# Editing a minibinder against Cx9C motif-containing protein 4

The target is mitochondrial Cx9C motif-containing protein 4 from Schizosaccharomyces, or possibly one domain of it.

Target sequence: MVDCQKEACNLQSCIQRNQYNQGNCEKFVNDLLLCCKRWYDKNSLTGNEAPHTCPELKPLLRQLSSRNLT

Starting binder, 93 residues: SIKAKGHTINISVNKPEKVESIRLVRDSERFHVLEITLKDGEIIIITIEVLKDGAARLKVKSPDPVRIAPLSGPNALLVWVGDYLFSIEVVPN

Predicted complex (target, then binder):
């Protein structure tokens, strides 16, 4: 089951090695967002709650759109 | 980073230009409360409880939806507040 924990941990690792500057870690933010999108695509009809590493669907879609990742 | 009683709090956000201030408004040995003021006037309150084993537990008060994700280290968390992604780590001094 995809839970996006690996992507979240990779992002945190990048933040830690970049002096807590998320701006240097945009690739990892995008990876996490795309992982969360895959989860919603596969699981929207299962009744399962989204991983806590993922935002709610509406904010997720706003961010994907603003980043041209749709 | 924010220096608190007994701990240093490392925090980052995906939209730092939207943040007016981050203030430590309550500080005790096991509880630290951050007040995050956004430039549009939104207030986010993050209460950090440091447990006896060194793990951090968060409570977040916000007008926007909140998701709190513990990471592989017990003292590091990601927090979604609406479109904002906060990364928080609590390290002993």
């Amino acid at each position: 089951m995809v839970d996006c924990q690996k992507e979240a941990c990779n992002l945190q690792s990048c933040i830690q090695r970049n002096q807590y500057n998320q701006g240097n870690c945009e690739k990892f933010v995008n990876d996490l967002l795309l992982c969360c999108k895959r989860w919603y695509d596969k699981n929207s009809l299962t009744g399962n709650e989204a991983p806590h590493t993922c935002p709610e669907l509406k904010p997720l879609l706003r961010q994907l759109s603003s980043r041209n990742l749709t | 980073s924010i220096k608190a009683k007994g701990h240093t709090i490392n925090i980052s956000v995906n939209k730092p230009e939207k943040v007016e201030s981050i203030r430590l408004v309550r500080d005790s040995e096991r509880f630290h409360v951050l007040e995050i003021t956004l430039k549009d006037g939104e207030i986010i309150i993050i209460t950090i409880e440091v447990l006896k084993d060194g793990a951090a537990r968060l409570k977040v008060k916000s007008p926007d939806p909140v998701r709190i994700a513990p990471l592989s280290g017990p003292n590091a968390l990601l927090v979604w507040v609406g479109d904002y992604l906060f990364s928080i780590e609590v390290v002993p001094n």

The site spans helical target residues, including A8, Q12, I15, Q22, L33 and Q63, and loops holding Y20 and A50 through E56. All structures and changes in binding described here are predictions, with nothing measured.

## L85->F

With L85->F, the binder is predicted to hold the target less firmly than the starting design, the current lead. The strand leucine makes a backbone hydrogen bond to target Q22. Phenylalanine reaches target L11 and V29 but loses that bond, and binder W80 loses touch with target Q63, suggesting that the ring disturbs the fit.

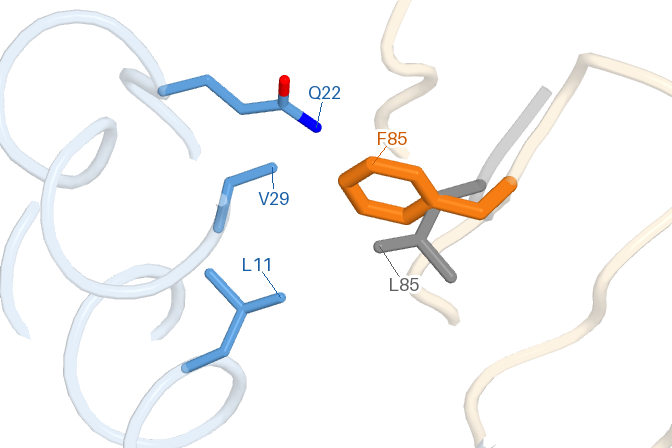
L85->F near target L11, Q22 and V29, with the old side chain gray, the new one orange and target residues blue. Dashes in these pictures mark polar contacts in a single prediction; the text follows the consensus of the predictions, so the two can differ.

## D83->R

With D83->R in place, the binder is expected to underperform the current lead. The loop aspartate forms a salt bridge with target R62. Arginine gains contact with target Q63 but puts two positive charges together, the likely cost.

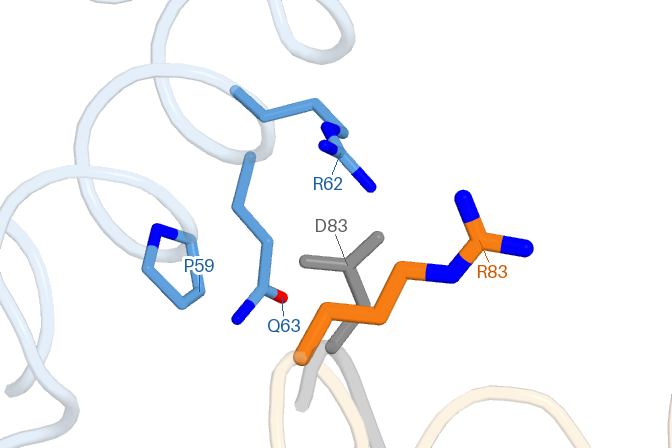
D83->R near target P59, R62 and Q63.

## I11->L/K18->E/T47->D/D53->N

Applied together, I11->L/K18->E/T47->D/D53->N yield a tighter predicted binder, which becomes the current lead. Strand position 11 only grazes target Y20 before and after, and the other three make no lasting target contact. Binder R67 even loses a hydrogen bond to target C54. The contacts do not explain the gain.

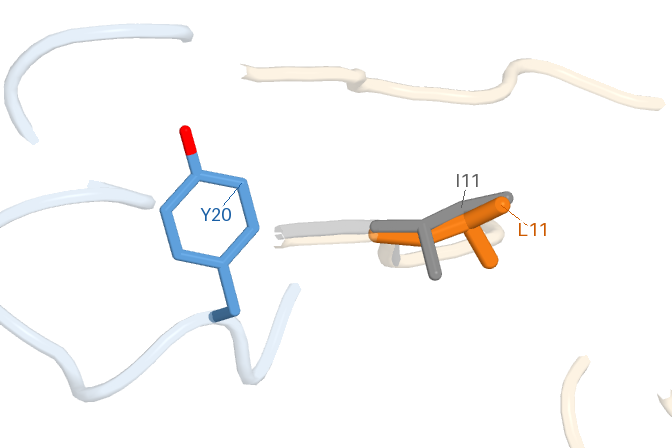
I11->L beside target Y20.

## N14->K/L78->M

If N14->K/L78->M is made, predicted binding is much poorer. Loop residue 14 trades hydrogen bonds to target Q22 and Q63 for a salt bridge with E26 and contact with V29. On its strand, methionine 78 keeps target A8 and reaches L32. The lost bonds may matter more than the additions, though neither edit is isolated.

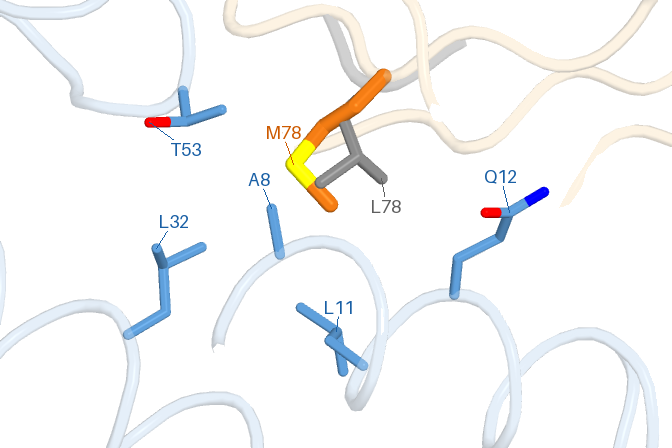
L78->M near target A8, L11, Q12, L32 and T53.

## S12->N/L71->I/W80->Y/L85->I

For S12->N/L71->I/W80->Y/L85->I, the computed verdict is strongly unfavorable. Binder positions 12 and 85 both lose hydrogen bonds to target Q22, while I71 keeps the leucine's contacts. Tyrosine 80 still bonds to the target T53 backbone but no longer reaches L33 or Q63. Weaker anchoring around target Q22 is one plausible cause.

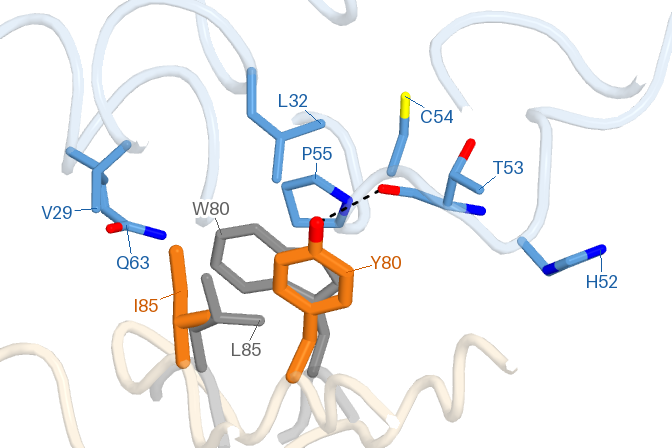
W80->Y/L85->I near target V29, L32, H52 through P55 and Q63.

## R67->M/L85->F/F86->Q/E89->R

R67->M/L85->F/F86->Q/E89->R would seem to leave predicted affinity far lower. In the current lead, binder R67 hydrogen bonds to the backbone of target A50 and P51, L85 to Q22, and E89 to Q16 and Y20, while F86 brushes Q22. The edited binder cannot be placed reliably, so its contacts are unknown.

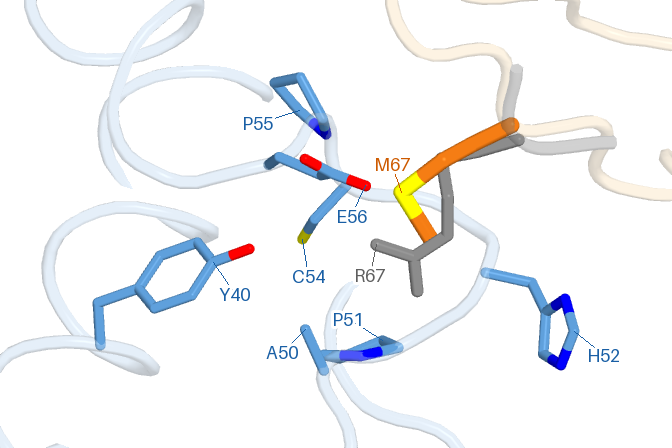
R67->M near target Y40, A50 through H52 and C54 through E56.

## I68->S/L78->S

With I68->S/L78->S, the modelled binder holds the target far less firmly. Serine 68 keeps the strand's backbone bond to target H52, but serine 78 loses the leucine's contact with target A8. Replacing two hydrophobic strand residues with small polar ones may weaken both the interface and the binder's sheet.

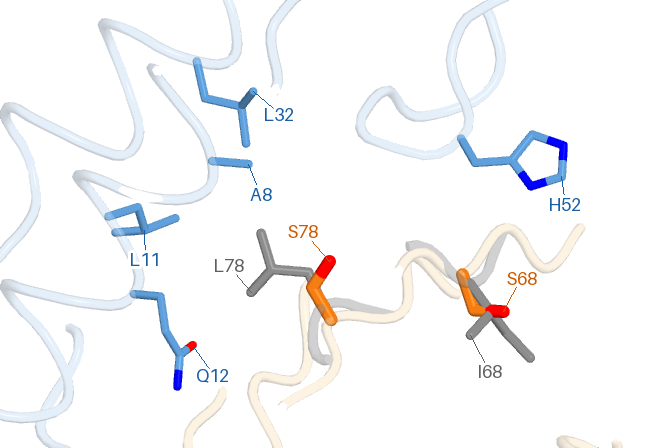
I68->S/L78->S near target A8, L11, Q12, L32 and H52.

## V33->I

With V33->I in place, the binder roughly matches the current lead in predicted binding, and the edit is not kept. Neither side chain at this strand position steadily touches the target.

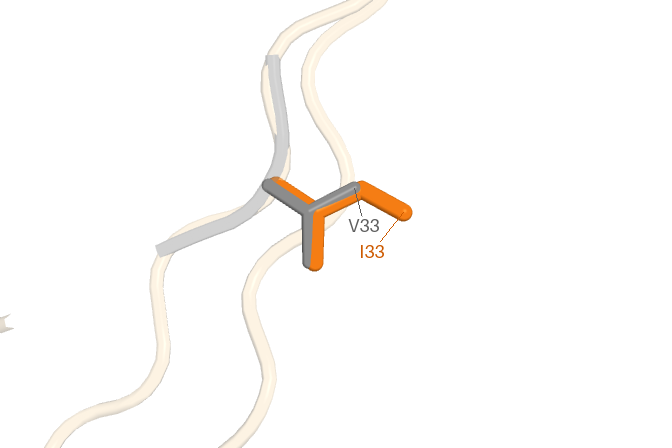
V33->I, with no target residue close enough to draw.

## G73->L/E89->D

G73->L/E89->D yields a tighter computed binder and becomes the current lead. Loop leucine 73 skims target Q16, where glycine had no steady contact. The shorter acid at strand position 89 keeps its bonds to target Q16 and Y20. Binder N10, S12 and R67 gain hydrogen bonds to target Y20, Q22 and C54 respectively, suggesting closer seating that neither edit can claim alone.

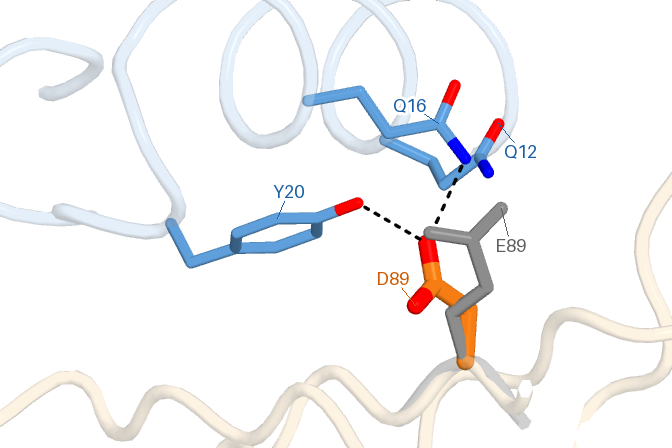
E89->D near target Q12, Q16 and Y20.

## N10->P/R67->E/A69->E/L85->H

If N10->P/R67->E/A69->E/L85->H is made, binding is expected to be much poorer. Proline 10 loses the hydrogen bond to target Y20. Glutamate 67 gives up arginine's bonds to the target loop backbone and its salt bridge with E56, and glutamate 69 leaves target H52 and T53. Histidine 85 adds a bond to target Q22, apparently too little to compensate.

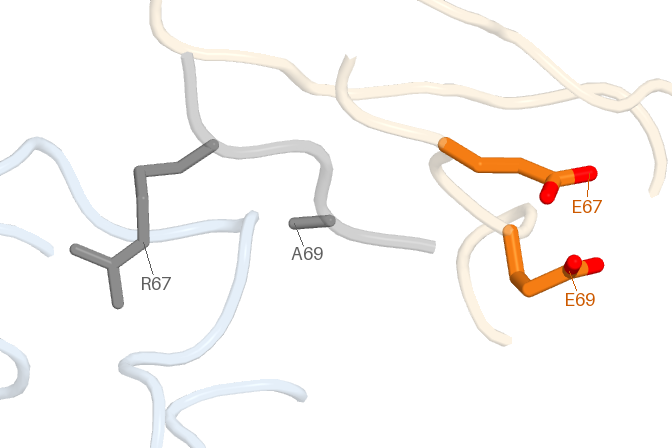
R67->E/A69->E, with the old binder laid onto the new pose and no target residue close enough to draw.

## A69->L/A76->Q/D83->I/S87->F

Looking at A69->L/A76->Q/D83->I/S87->F, the predicted verdict is strongly unfavorable. Glutamine 76 bonds to target Q12 and Q16, and phenylalanine 87 extends from target I15 to Q12 and Y20. However, leucine 69 loses target H52, isoleucine 83 cannot pair with target R62, and binder L78 leaves target A8. The extra bulk may push established contacts apart.

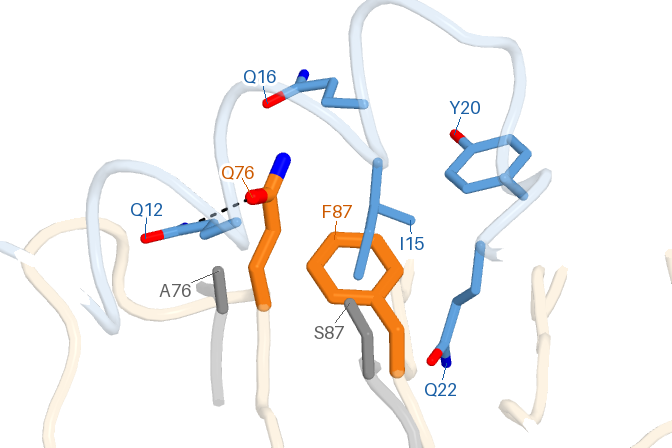
A76->Q/S87->F near target Q12, I15, Q16, Y20 and Q22.

## N14->D/R67->Q/L73->N/L85->H

It would seem that N14->D/R67->Q/L73->N/L85->H leaves computed affinity far lower. Glutamine 67 rests against target H52 without arginine's backbone bonds or salt bridge, a likely contributor. Histidine 85 still bonds to target Q22, though no longer through the backbone. Binder loop positions 14 and 73 remain marginal contacts.

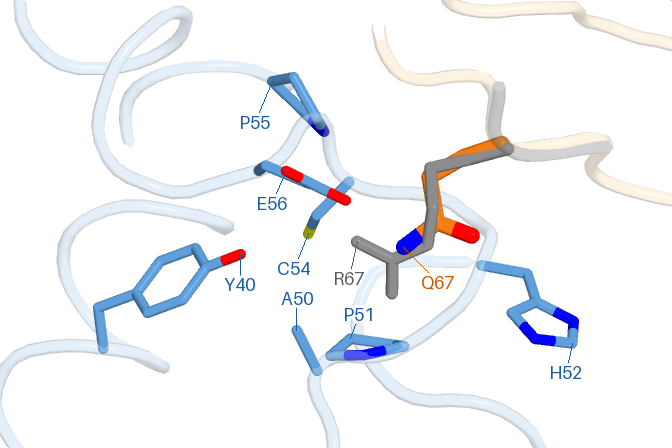
R67->Q near target Y40, A50 through H52 and C54 through E56.

## V13->K/I68->L/A69->P/W80->H

With V13->K/I68->L/A69->P/W80->H, the binder is predicted to hold the target about as firmly, and the current lead stays. Position 13 still grazes target Q22, leucine 68 keeps the backbone bond to target H52, and proline 69 only brushes that histidine. Histidine 80 loses target L33 and Q63 but retains C54, P55 and the bond to T53. Its ring NH can donate like tryptophan's, which may explain the tolerance.

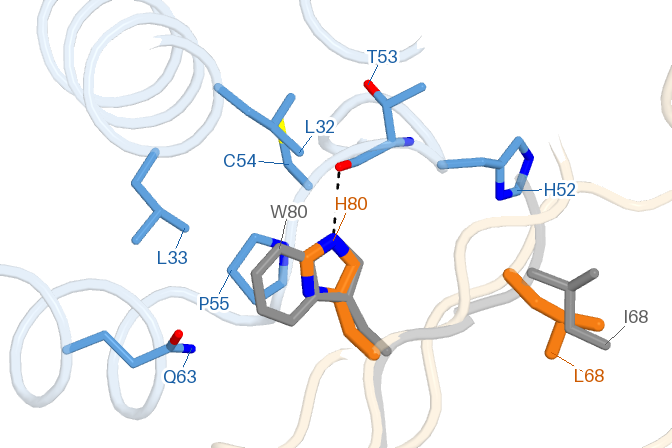
I68->L/W80->H near target L32, L33, H52 through P55 and Q63.

## I68->A

With I68->A in place, the modelled binder underperforms the current lead. The backbone bond to target H52 disappears, although binder R67 gains loop contacts. A large hydrophobic side chain may help position this strand, but serine kept the bond earlier, so size alone does not explain its loss.

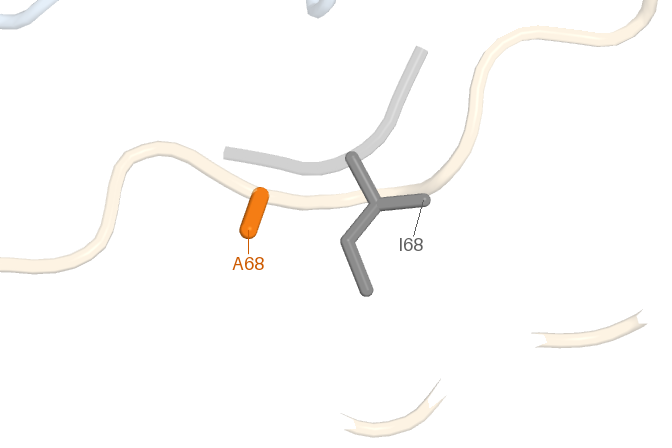
I68->A, with no target residue close enough to draw.

## S87->V

S87->V yields a tighter predicted binder and becomes the current lead. Serine touches target I15, while valine lies against both I15 and Q12. A compact, hydrophobic side chain that favors strands probably suits this helix face. Nearby bonds rearrange: binder R67 gains target Y40 and P55 but loses P51, and binder N10 and D89 each lose one.

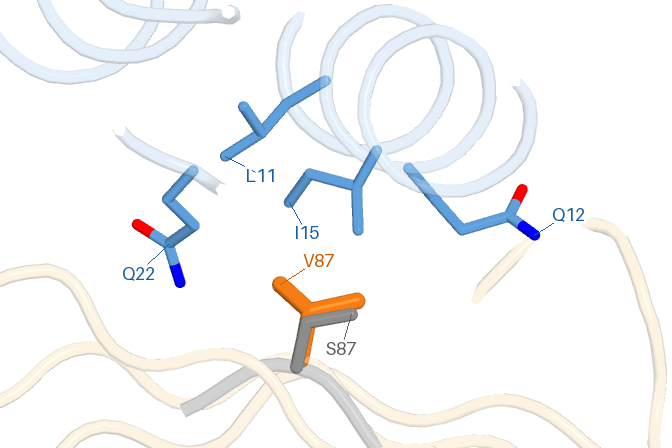
S87->V near target L11, Q12, I15 and Q22.

## N10->M/P70->A/W80->F/F86->N

If N10->M/P70->A/W80->F/F86->N is made, predicted binding is much poorer, and the pose shifts. Positions 10 and 86 keep similar contacts, but alanine 70 loses the backbone bond to target Q5. Phenylalanine 80, lacking a donor, keeps target L33 and Q63 but loses T53, C54 and P55. Both losses may help unseat the binder.

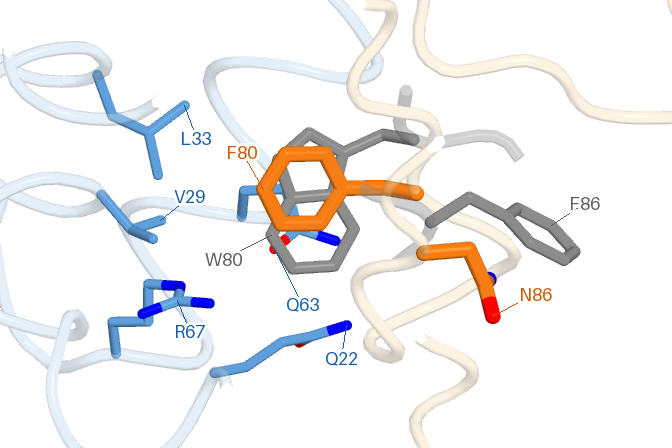
W80->F/F86->N near target Q22, V29, L33, Q63 and R67, with the old binder laid onto the new pose.

## I68->F/S72->R/L85->F/V87->T

For I68->F/S72->R/L85->F/V87->T, the computed verdict is strongly unfavorable. Phenylalanine 68 loses the bond to target H52, while position 72 still touches target C9. Phenylalanine 85 keeps its backbone bond to target Q22 and adds L11 and L32, and threonine 87 adds a bond to target Q12. Binder S12 and R67 lose bonds, so the rings may distort the fit.

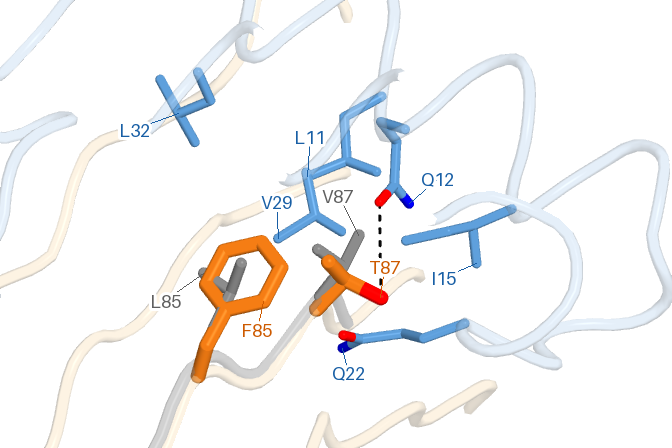
L85->F/V87->T near target L11, Q12, I15, Q22, V29 and L32.

## What the target wants

The best design overall carries I11->L/K18->E/T47->D/D53->N/G73->L/E89->D/S87->V. It is predicted to bind far better than the start, with a confidently modelled interface.

Final sequence: SIKAKGHTINLSVNKPEEVESIRLVRDSERFHVLEITLKDGEIIIIDIEVLKNGAARLKVKSPDPVRIAPLSLPNALLVWVGDYLFVIDVVPN

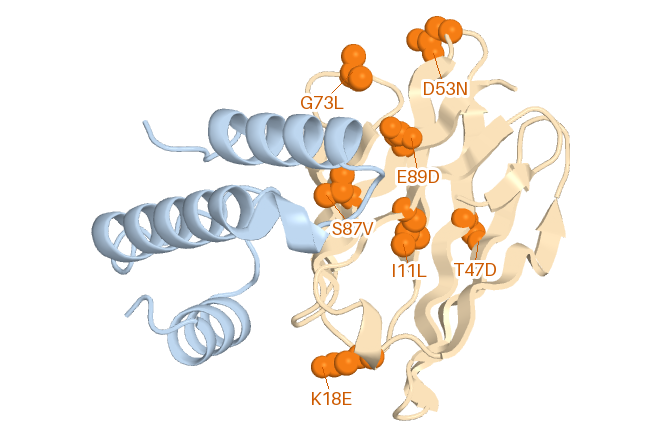
The final complex, with the target pale blue, the binder pale orange and side chains that differ from the start as orange spheres.

Along the target's helices, the predictions favor modest hydrophobic side chains on the binder: V87 against Q12 and I15, and L71 and L78 against A8. They also favor keeping binder S12 and L85 bonded to target Q22, a short acid at 89 beside target Y20, and D83 opposite target R62.

At the target's H52 loop, they favor arginine at binder 67, isoleucine or leucine at 68, and a ring with an NH donor at 80, tryptophan or possibly histidine. Much of this rests on combined edits. Single edits argue most directly for valine at 87 and against phenylalanine at 85, arginine at 83 and alanine at 68. Extra contacts gained at the expense of established hydrogen bonds and salt bridges usually accompany weaker predicted binding.